# Edits to a minibinder against a *Cardiobacterium hominis* DUF4189 domain-containing protein

Target sequence: MKKTFLTFLTLASGTAIACPGQFDPASGTCTFQGNNGELVQYQEAPPQGYGSSAYQEPPPPQIQYYEVGYAAIAVNDSNSNLHWTVNANSPEEARKEVLASCQQKDGAGAACTVVFGTHEEYFSVTQGQKDGRTTFFFADGTLSFERSMADCQAAGMSDCEDVVIEGQPRRFL

Starting binder sequence: MEVERAVTIWIRVPKTGITYIYLAELDKDGEIYTYEIAVERDGKLRPDPYPRPGDVRPEFAELLRNLVRWIFSQ

The two are predicted to dock like this:
């Protein structure tokens, strides 16, 4: 089986829901940052029927303000292995960390190249095939996996597959 | 109609500190209805007693559409 991080299902505790961000098993909620800096939280709710929502008193939101660090992705050019790092204090540190990680895991002298960097909470990579060549498509921000998949399909690739769906640790303010 | 799944969505705008609360419902025919059911500010929750489907704020419309469709496709 190909290694697909999380495969859009991050957990098994309680009522599991698909979560493109961080899942809290105690509350059953998924939390992520929107593209305009919104803090978004969602959870499965009981099906109540059309028009009954006026009776529902939603729980108080528990969103805290936070920021995230910097992330970077490197590719080993000789084998197409992806490596990434999160939570760096600058883009330069993220680049250094991911190159070091790539060299450590794939061996000293590996042909590692930084191919993506972001300050967004979420990022994703979709892999596609065309003419026997592997191509990667990168996106960051909210629901980045949809954009990287759409870019892969729009490029006429075959076998588009999400190979990285990742979120950064939060630094609560 | 018969609701098959529902999700509650909180959207907090950091600059204003206002949280908008949505309920999205998926019926058995695959139709999606999204309601703004409450707004929270300064710890005070103001429920909407008569939310109408599709009355979402323009600044959240794309986010809600993409998120809700993705959630319900899982």
């Amino acid at each position: 089986m190909k290694k697909t991080f999380l495969t859009f299902l991050t957990l098994a505790s309680g009522t599991a829901i698909a979560c493109p961000g961080q899942f809290d098993p105690a509350s059953g909620t998924c939390t992520f940052q929107g593209n305009n800096g919104e803090l978004v939280q969602y959870q499965e709710a009981p099906p109540q029927g059309y028009g009954s929502s006026a009776y529902q008193e939603p729980p108080p939101p528990q969103i805290q303000y936070y920021e995230v660090g910097y992330a970077a992705i490197a590719v080993n050019d000789s084998n197409s292995n992806l490596h990434w790092t999160v939570n760096a204090n600058s883009p330069e540190e993220a680049r250094k960390e991911v190159l070091a990680s790539c060299q450590q895991k794939d061996g000293a002298g590996a042909a590692c190249t930084v191919v993506f960097g972001t300050h967004e909470e979420y990022f994703s990579v979709t892999q596609g095939q065309k003419d026997g060549r592997t191509t990667f498509f990168f996106a960051d921000g909210t629901l980045s996996f949809e954009r990287s998949m759409a870019d892969c399909q729009a490029a006429g690739m075959s076998d588009c597959e999400d190979v990285v769906i990742e979120g950064q640790p939060r630094r609560f303010l | 109609m018969e609701v098959e799944r529902a999700v509650t969505i909180w959207i907090r705008v950091p600059k204003t500190g206002i949280t908008y609360i949505y309920l999205a419902e998926l019926d058995k025919d695959g139709e999606i209805y999204t309601y703004e059911i409450a707004v929270e500010r300064d710890g005070k929750l103001r429920p909407d007693p008569y939310p109408r489907p599709g009355d979402v704020r323009p600044e959240f419309a794309e986010l809600l559409r993409n998120l809700v469709r993705w959630i319900f496709s899982q």

All structures and binding effects described here are computed, and only experiments could confirm them.

## 1. Candidate p.Val7Glu

Val7, in the binder's first strand, lies against target Gln43 and Glu44. With glutamate here, the candidate ranks far worse than the starting design, which remains the parent sequence. No reliable binding mode emerges, possibly because a negative charge replaces a nonpolar side chain beside the acidic Glu44.

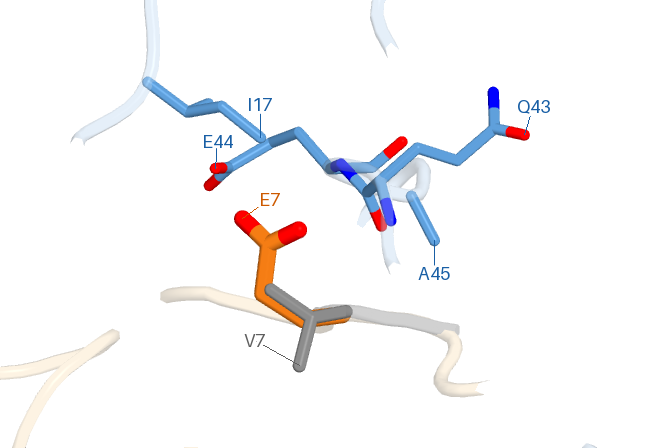
The p.Val7Glu variant laid onto the parent pose near target Gln43 and Glu44, with the old side chain gray, the new one orange and target residues blue. Only one of the repeated predictions is pictured each time, with dashes for its possible hydrogen bonds; the text goes by what most predictions agree on, which may be fewer bonds.

## 2. Candidate p.Glu4Lys

Binder Glu4, early in the first strand, only grazes target Pro47. The charge reversal is computed to be unfavorable and is dropped. Lysine is equally peripheral, yet binder Trp10, Arg12 and Ile37 lose contacts with target Pro59, Tyr65 and Pro58, respectively. The local contacts do not explain these losses.

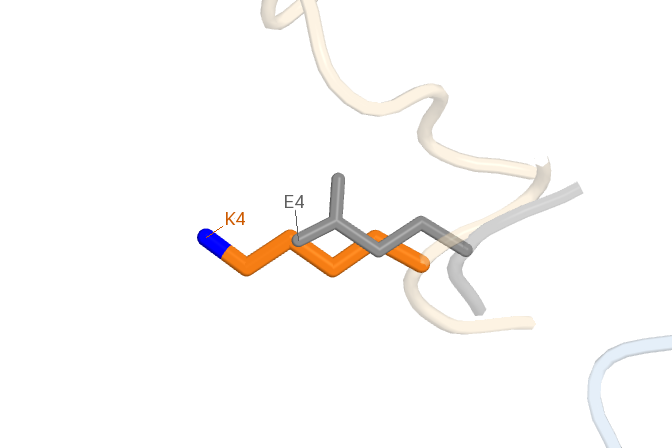
Close-up of p.Glu4Lys, with no target residue near enough to be drawn.

## 3. Candidate p.Leu67Trp

Leu67 projects from the binder's helix onto target Phe32 and Tyr42. The tryptophan variant is a much poorer predicted binder and is set aside. It cannot be placed on the target with confidence. Both residues are hydrophobic, so the likely difficulty is fitting a broad, rigid indole into space that suits leucine.

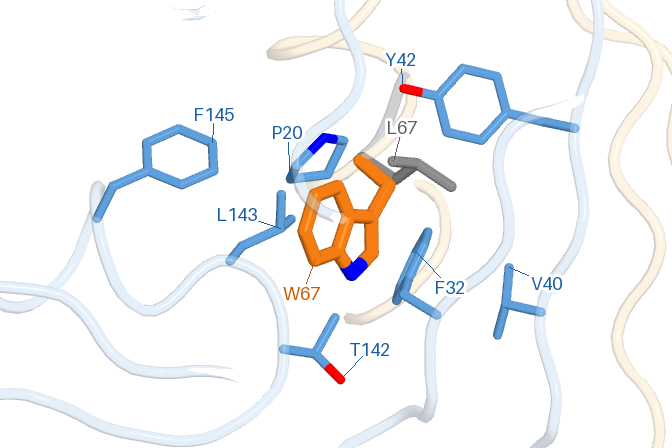
The p.Leu67Trp variant overlaid on the parent pose, with target Pro20, Phe32, Tyr42 and Phe145.

## 4. Candidate p.Ile9Pro

Binder Ile9 rests on target Tyr42, between first-strand residues whose backbones hydrogen-bond to the target. The predicted effect of proline is strongly negative, and the parent sequence stands. The resulting complex is uncertain. Proline lacks an amide hydrogen and restricts the backbone, so it probably distorts the strand that pairs with the target.

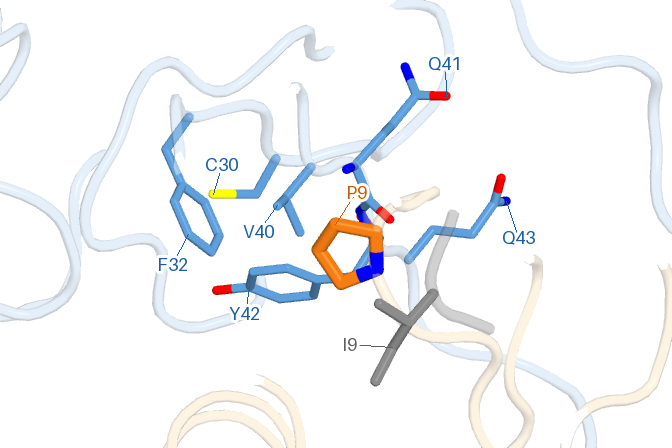
The p.Ile9Pro variant superimposed on the parent pose beside target Val40, Gln41, Tyr42 and Gln43.

## 5. Candidate p.Val7Ile + p.Ile9Leu

In the binder's first strand, Val7 touches target Gln43 and Glu44, while Ile9 touches Tyr42. This candidate ranks better and becomes the parent sequence.

Both new residues keep the same partners. Elsewhere, binder Glu25, Ile37 and Leu63 gain contact with target Gly49, Tyr55 and Phe32, respectively, while binder Arg12 leaves Tyr65. Modest reshaping of nonpolar side chains may improve the fit, although neither edit can be credited alone.

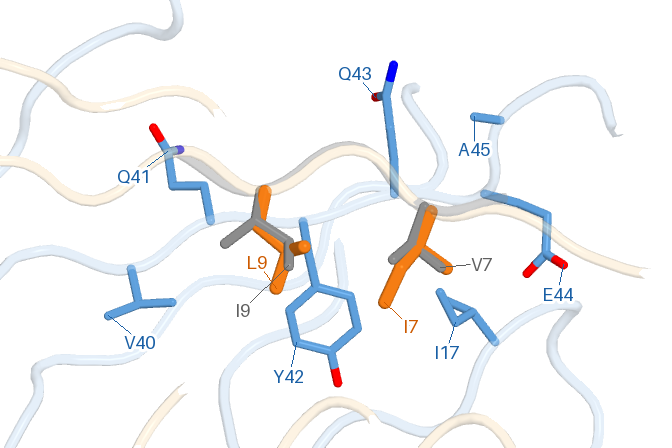
Close-up of p.Val7Ile + p.Ile9Leu with target Ile17, Tyr42, Gln43 and Glu44.

## 6. Candidate p.Ile7Gln

The newly adopted binder Ile7 sits against target Gln43 and Glu44. Glutamine is far inferior by the score, so isoleucine stays. The model finds no dependable pose. Because neutral glutamine fares badly as glutamate did, charge repulsion seems an incomplete explanation, and the position probably needs a nonpolar, strand-favoring side chain.

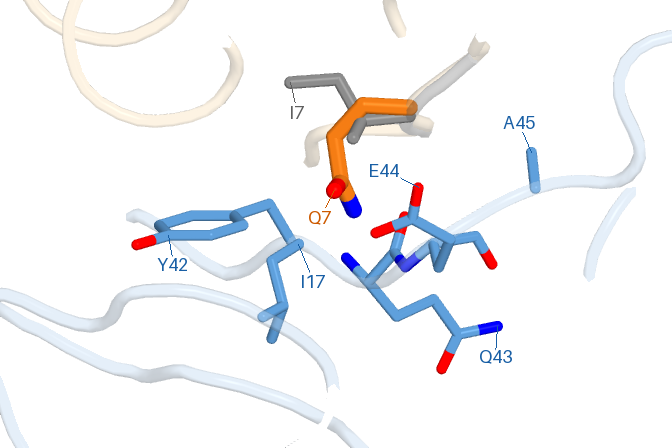
The p.Ile7Gln variant laid onto the parent pose near target Ile17, Gln43 and Glu44.

## 7. Candidate p.Arg12Tyr + p.Leu63Glu

Binder Arg12, in the first strand, pairs its backbone with target Leu39 and touches target Ile63. The binder's helical Leu63 contacts target Phe32 and Thr142. Together the edits give a poorer predicted binder, and neither is retained.

Tyr12 preserves the backbone bond, but the binder shifts, and its Trp10 loses target Pro58 and Pro61. Binder Glu63 now meets target Gly34 and Asn35, hydrogen-bonding to the latter's backbone, and lies near the like-charged Glu38. Repulsion and lost hydrophobic packing may outweigh new contacts with target Phe145, though the edits' effects cannot be separated.

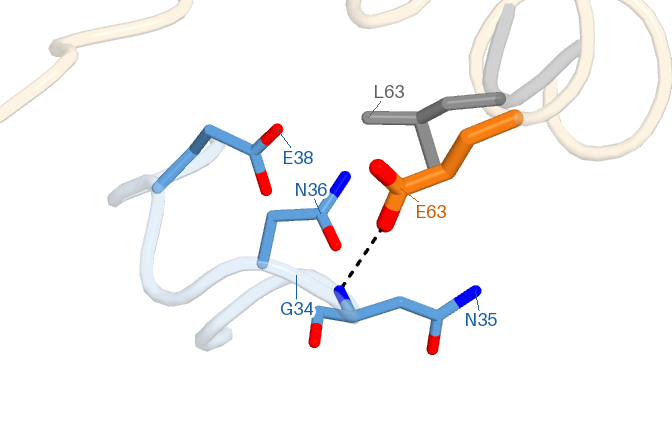
The p.Leu63Glu site, with the old binder laid onto the new pose near target Gly34, Asn35 and Glu38.

## 8. Candidate p.Leu23Arg

Leu23, in the binder's second strand, leans on target Tyr50. Arginine is computed to be favorable here and joins the parent sequence.

It keeps the Tyr50 contact and adds hydrogen bonds to the backbone of target Pro46 and Pro47. Its long stem can lie against a ring while its tip donates to carbonyl oxygens, which this proline-rich loop has few backbone donors to satisfy. That plausibly outweighs the contacts lost by binder Ile7 and Glu25.

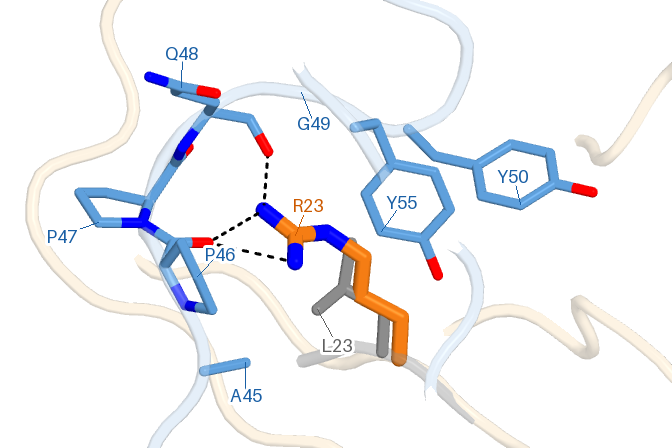
Close-up of p.Leu23Arg with target Pro46, Pro47, Tyr50 and Tyr55.

## 9. Candidate p.Ile7Ala + p.Leu67Lys

Binder Ile7 now touches target Gln43 from the first strand, and Leu67 meets Phe32 and Tyr42 from the helix. The pair ranks far below the parent sequence and is discarded. No trustworthy complex is obtained. Alanine removes nonpolar bulk and lysine brings charge to an aromatic patch, so either or both could be responsible.

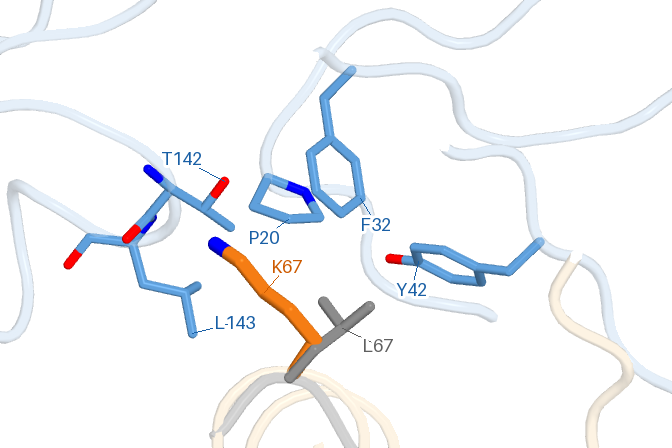
The p.Leu67Lys site, with the variant overlaid on the parent pose near target Pro20, Phe32 and Tyr42.

## 10. Candidate p.Ile71Lys

Near the end of the binder's helix, Ile71 contacts target Ile17 and Tyr42. Lysine has a large negative predicted effect and is not kept. The binder's placement becomes uncertain, probably because covering these hydrophobic neighbors would force a charged group to give up water.

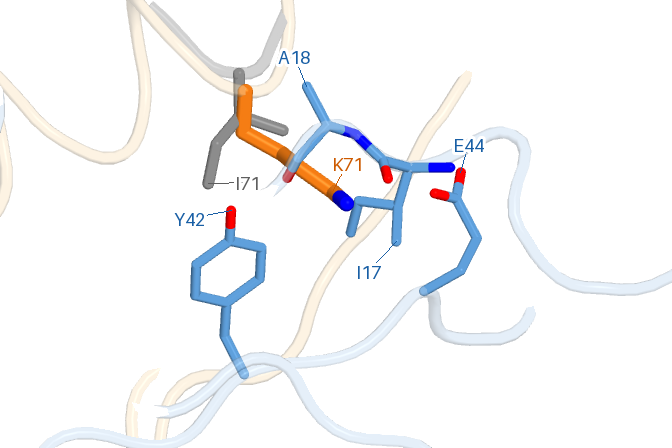
The p.Ile71Lys variant superimposed on the parent pose, with target Ile17, Ala18, Tyr42 and Glu44.

## 11. Candidate p.Thr8Phe + p.Glu25Trp

Binder Thr8 joins the first strand to target Gln43 through backbone hydrogen bonding, whereas Glu25 in the second strand just brushes target Tyr50. The combination is computed to be highly unfavorable, leaving the parent sequence unchanged. Without a credible pose the cause is unclear, but either large ring might crowd the target and hinder strand pairing.

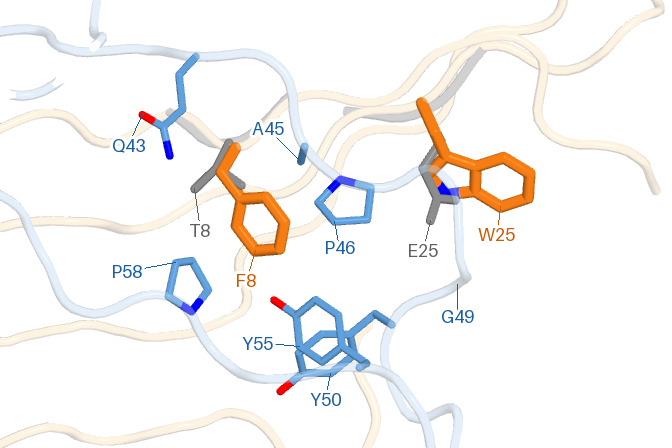
The p.Thr8Phe + p.Glu25Trp variant laid onto the parent pose near target Gln43, Tyr50, Tyr55 and Pro58.

## 12. Candidate p.Val3Lys

Val3, in the binder's N-terminal loop, nestles against target Pro47. By the score, lysine is greatly inferior, and valine is retained. Lys3 makes no lasting target contact and the binder moves, with its Ala6, Trp10 and Arg12 losing interactions with target Ala45, Pro58 and Tyr65, respectively. The small nonpolar contact may help hold this end of the strand in place.

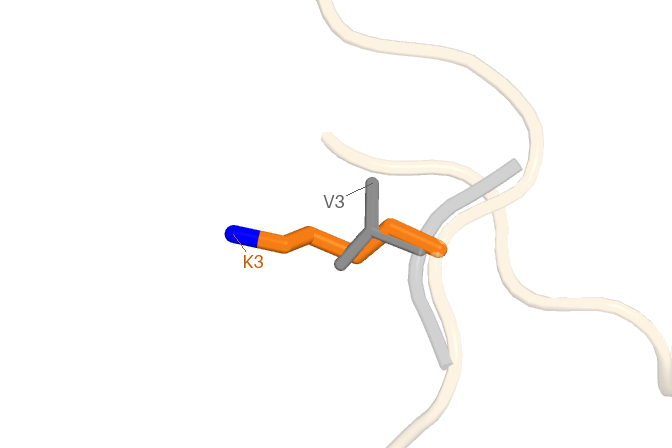
The p.Val3Lys site, with the old binder laid onto the new pose and no target residue close enough to be drawn.

## 13. Candidate p.Leu45Val + p.Leu67Asp

Leu45, in the binder's fourth strand, touches target Glu57, and the helical Leu67 covers target Phe32 and Tyr42. This candidate ranks much worse and is not carried forward.

Val45 has no persistent partner, and Asp67 keeps Phe32 but loses Tyr42. The pose changes, drawing binder Trp10 away from target Pro58 and Pro61. A short, charged side chain probably suits the aromatic patch poorly, although shortening residue 45 may also contribute.

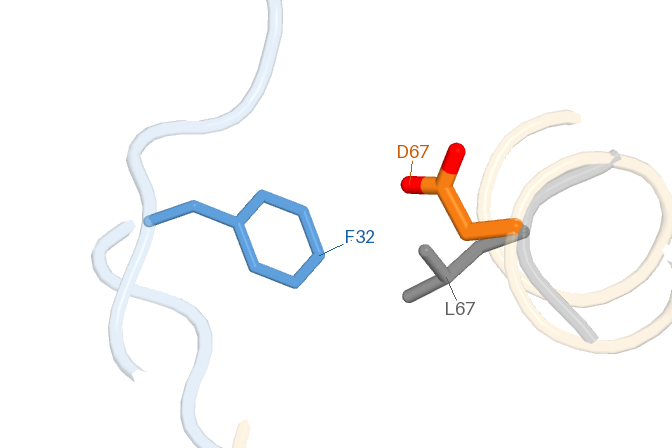
The p.Leu67Asp site, with the old binder laid onto the new pose beside target Phe32.

## 14. Candidate p.Val3Asn

This edit returns to binder Val3, the loop residue resting on target Pro47. The candidate is a poorer predicted binder than the parent sequence, which stays, but the loss is smaller than with lysine. Asparagine still touches Pro47, while binder Arg12 loses its packing against target Tyr65. A compact polar residue seems to replace valine's nonpolar surface only partly.

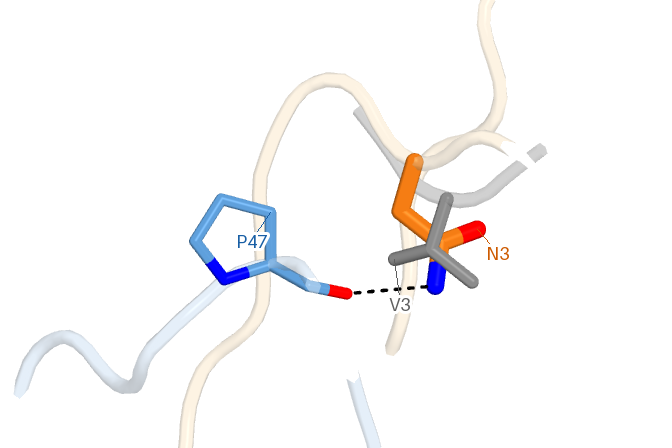
Close-up of p.Val3Asn with target Pro47.

## 15. Candidate p.Tyr35Phe

Tyr35, in the binder's third strand, lies against target Tyr50. Removing its hydroxyl has a positive predicted effect, and the edit enters the parent sequence.

Phenylalanine maintains the contact, suggesting that the ring is what matters there. Farther away, binder Arg12 exchanges a hydrogen bond with target Tyr65 for bonds to Gln41 and the Pro61 backbone. The contacts do not reveal how the edit brings this about.

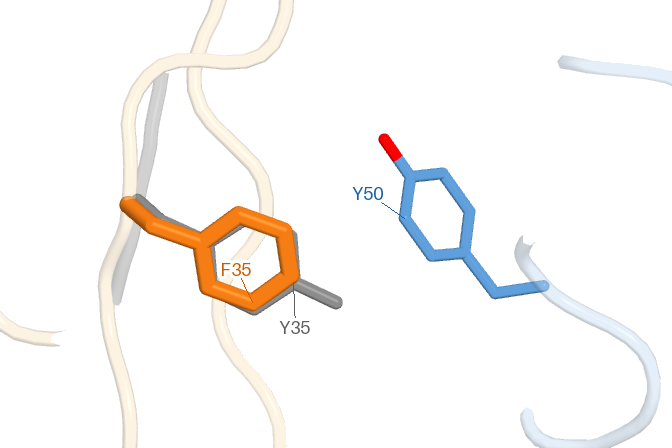
Close-up of p.Tyr35Phe with target Tyr50.

## 16. Candidate p.Thr8Val + p.Leu67Val

Binder Thr8 pairs its backbone with target Gln43 and also hydrogen-bonds to Glu57, while the helical Leu67 contacts target Pro20, Phe32 and Tyr42. The double edit ranks far worse and is rejected. No convincing binding mode remains. Valine lacks threonine's hydroxyl, and it is shorter and less suited to a helix than leucine, so either change could account for the result.

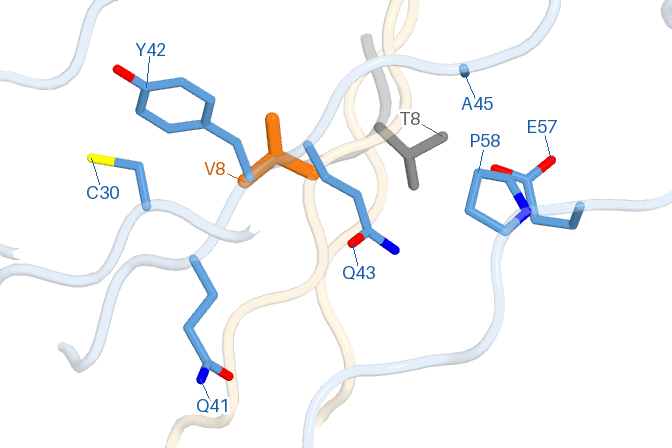
The p.Thr8Val site, with the variant overlaid on the parent pose near target Gln41, Gln43 and Glu57.

## The final design and what the predictions favor

The best design overall is candidate 15, carrying p.Val7Ile + p.Ile9Leu + p.Leu23Arg + p.Tyr35Phe. It ranks far better than the starting design, and its interface is predicted with confidence.

Final binder sequence: MEVERAITLWIRVPKTGITYIYRAELDKDGEIYTFEIAVERDGKLRPDPYPRPGDVRPEFAELLRNLVRWIFSQ

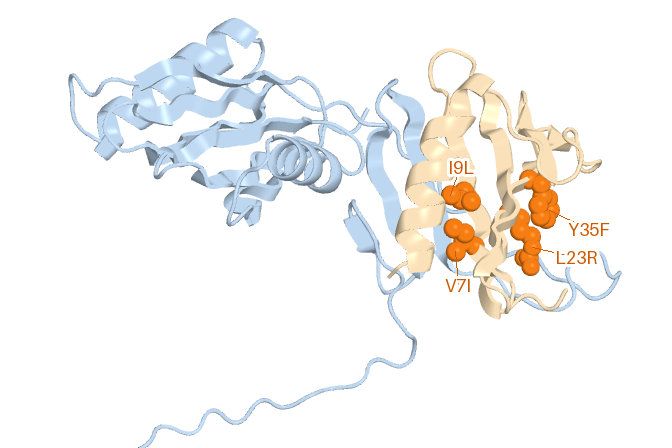
The whole final complex, with the target pale blue, the binder pale orange and side chains that differ from the start as orange spheres.

The predictions favor an undistorted strand in which binder Ala6, Thr8, Trp10 and Arg12 pair with the backbone of target Ala45, Gln43, Gln41 and Leu39. Aliphatic residues suit binder positions 7 and 9, with isoleucine and leucine the best combination tried. Just before the strand, valine at position 3 suits target Pro47.

On the binder's helix, they favor Leu67 and Ile71 over the hydrophobic surface formed by target Ile17, Pro20, Phe32 and Tyr42. Every candidate replacing Leu67 ranks far worse, though only tryptophan is tested alone. Binder Trp70 makes broad contact nearby, and binder Arg5 and Arg69 form salt bridges with target Glu44 and Glu146, but none of these is varied.

Around the target's proline-rich loop, the preferred binder residues are arginine at 23, which reaches backbone carbonyls, and phenylalanine at 35, against Tyr50. The computed results argue against proline within the pairing strand, polar or charged replacements at positions 3, 7 and 71, lysine at 4, and changing the size or polarity of Leu67.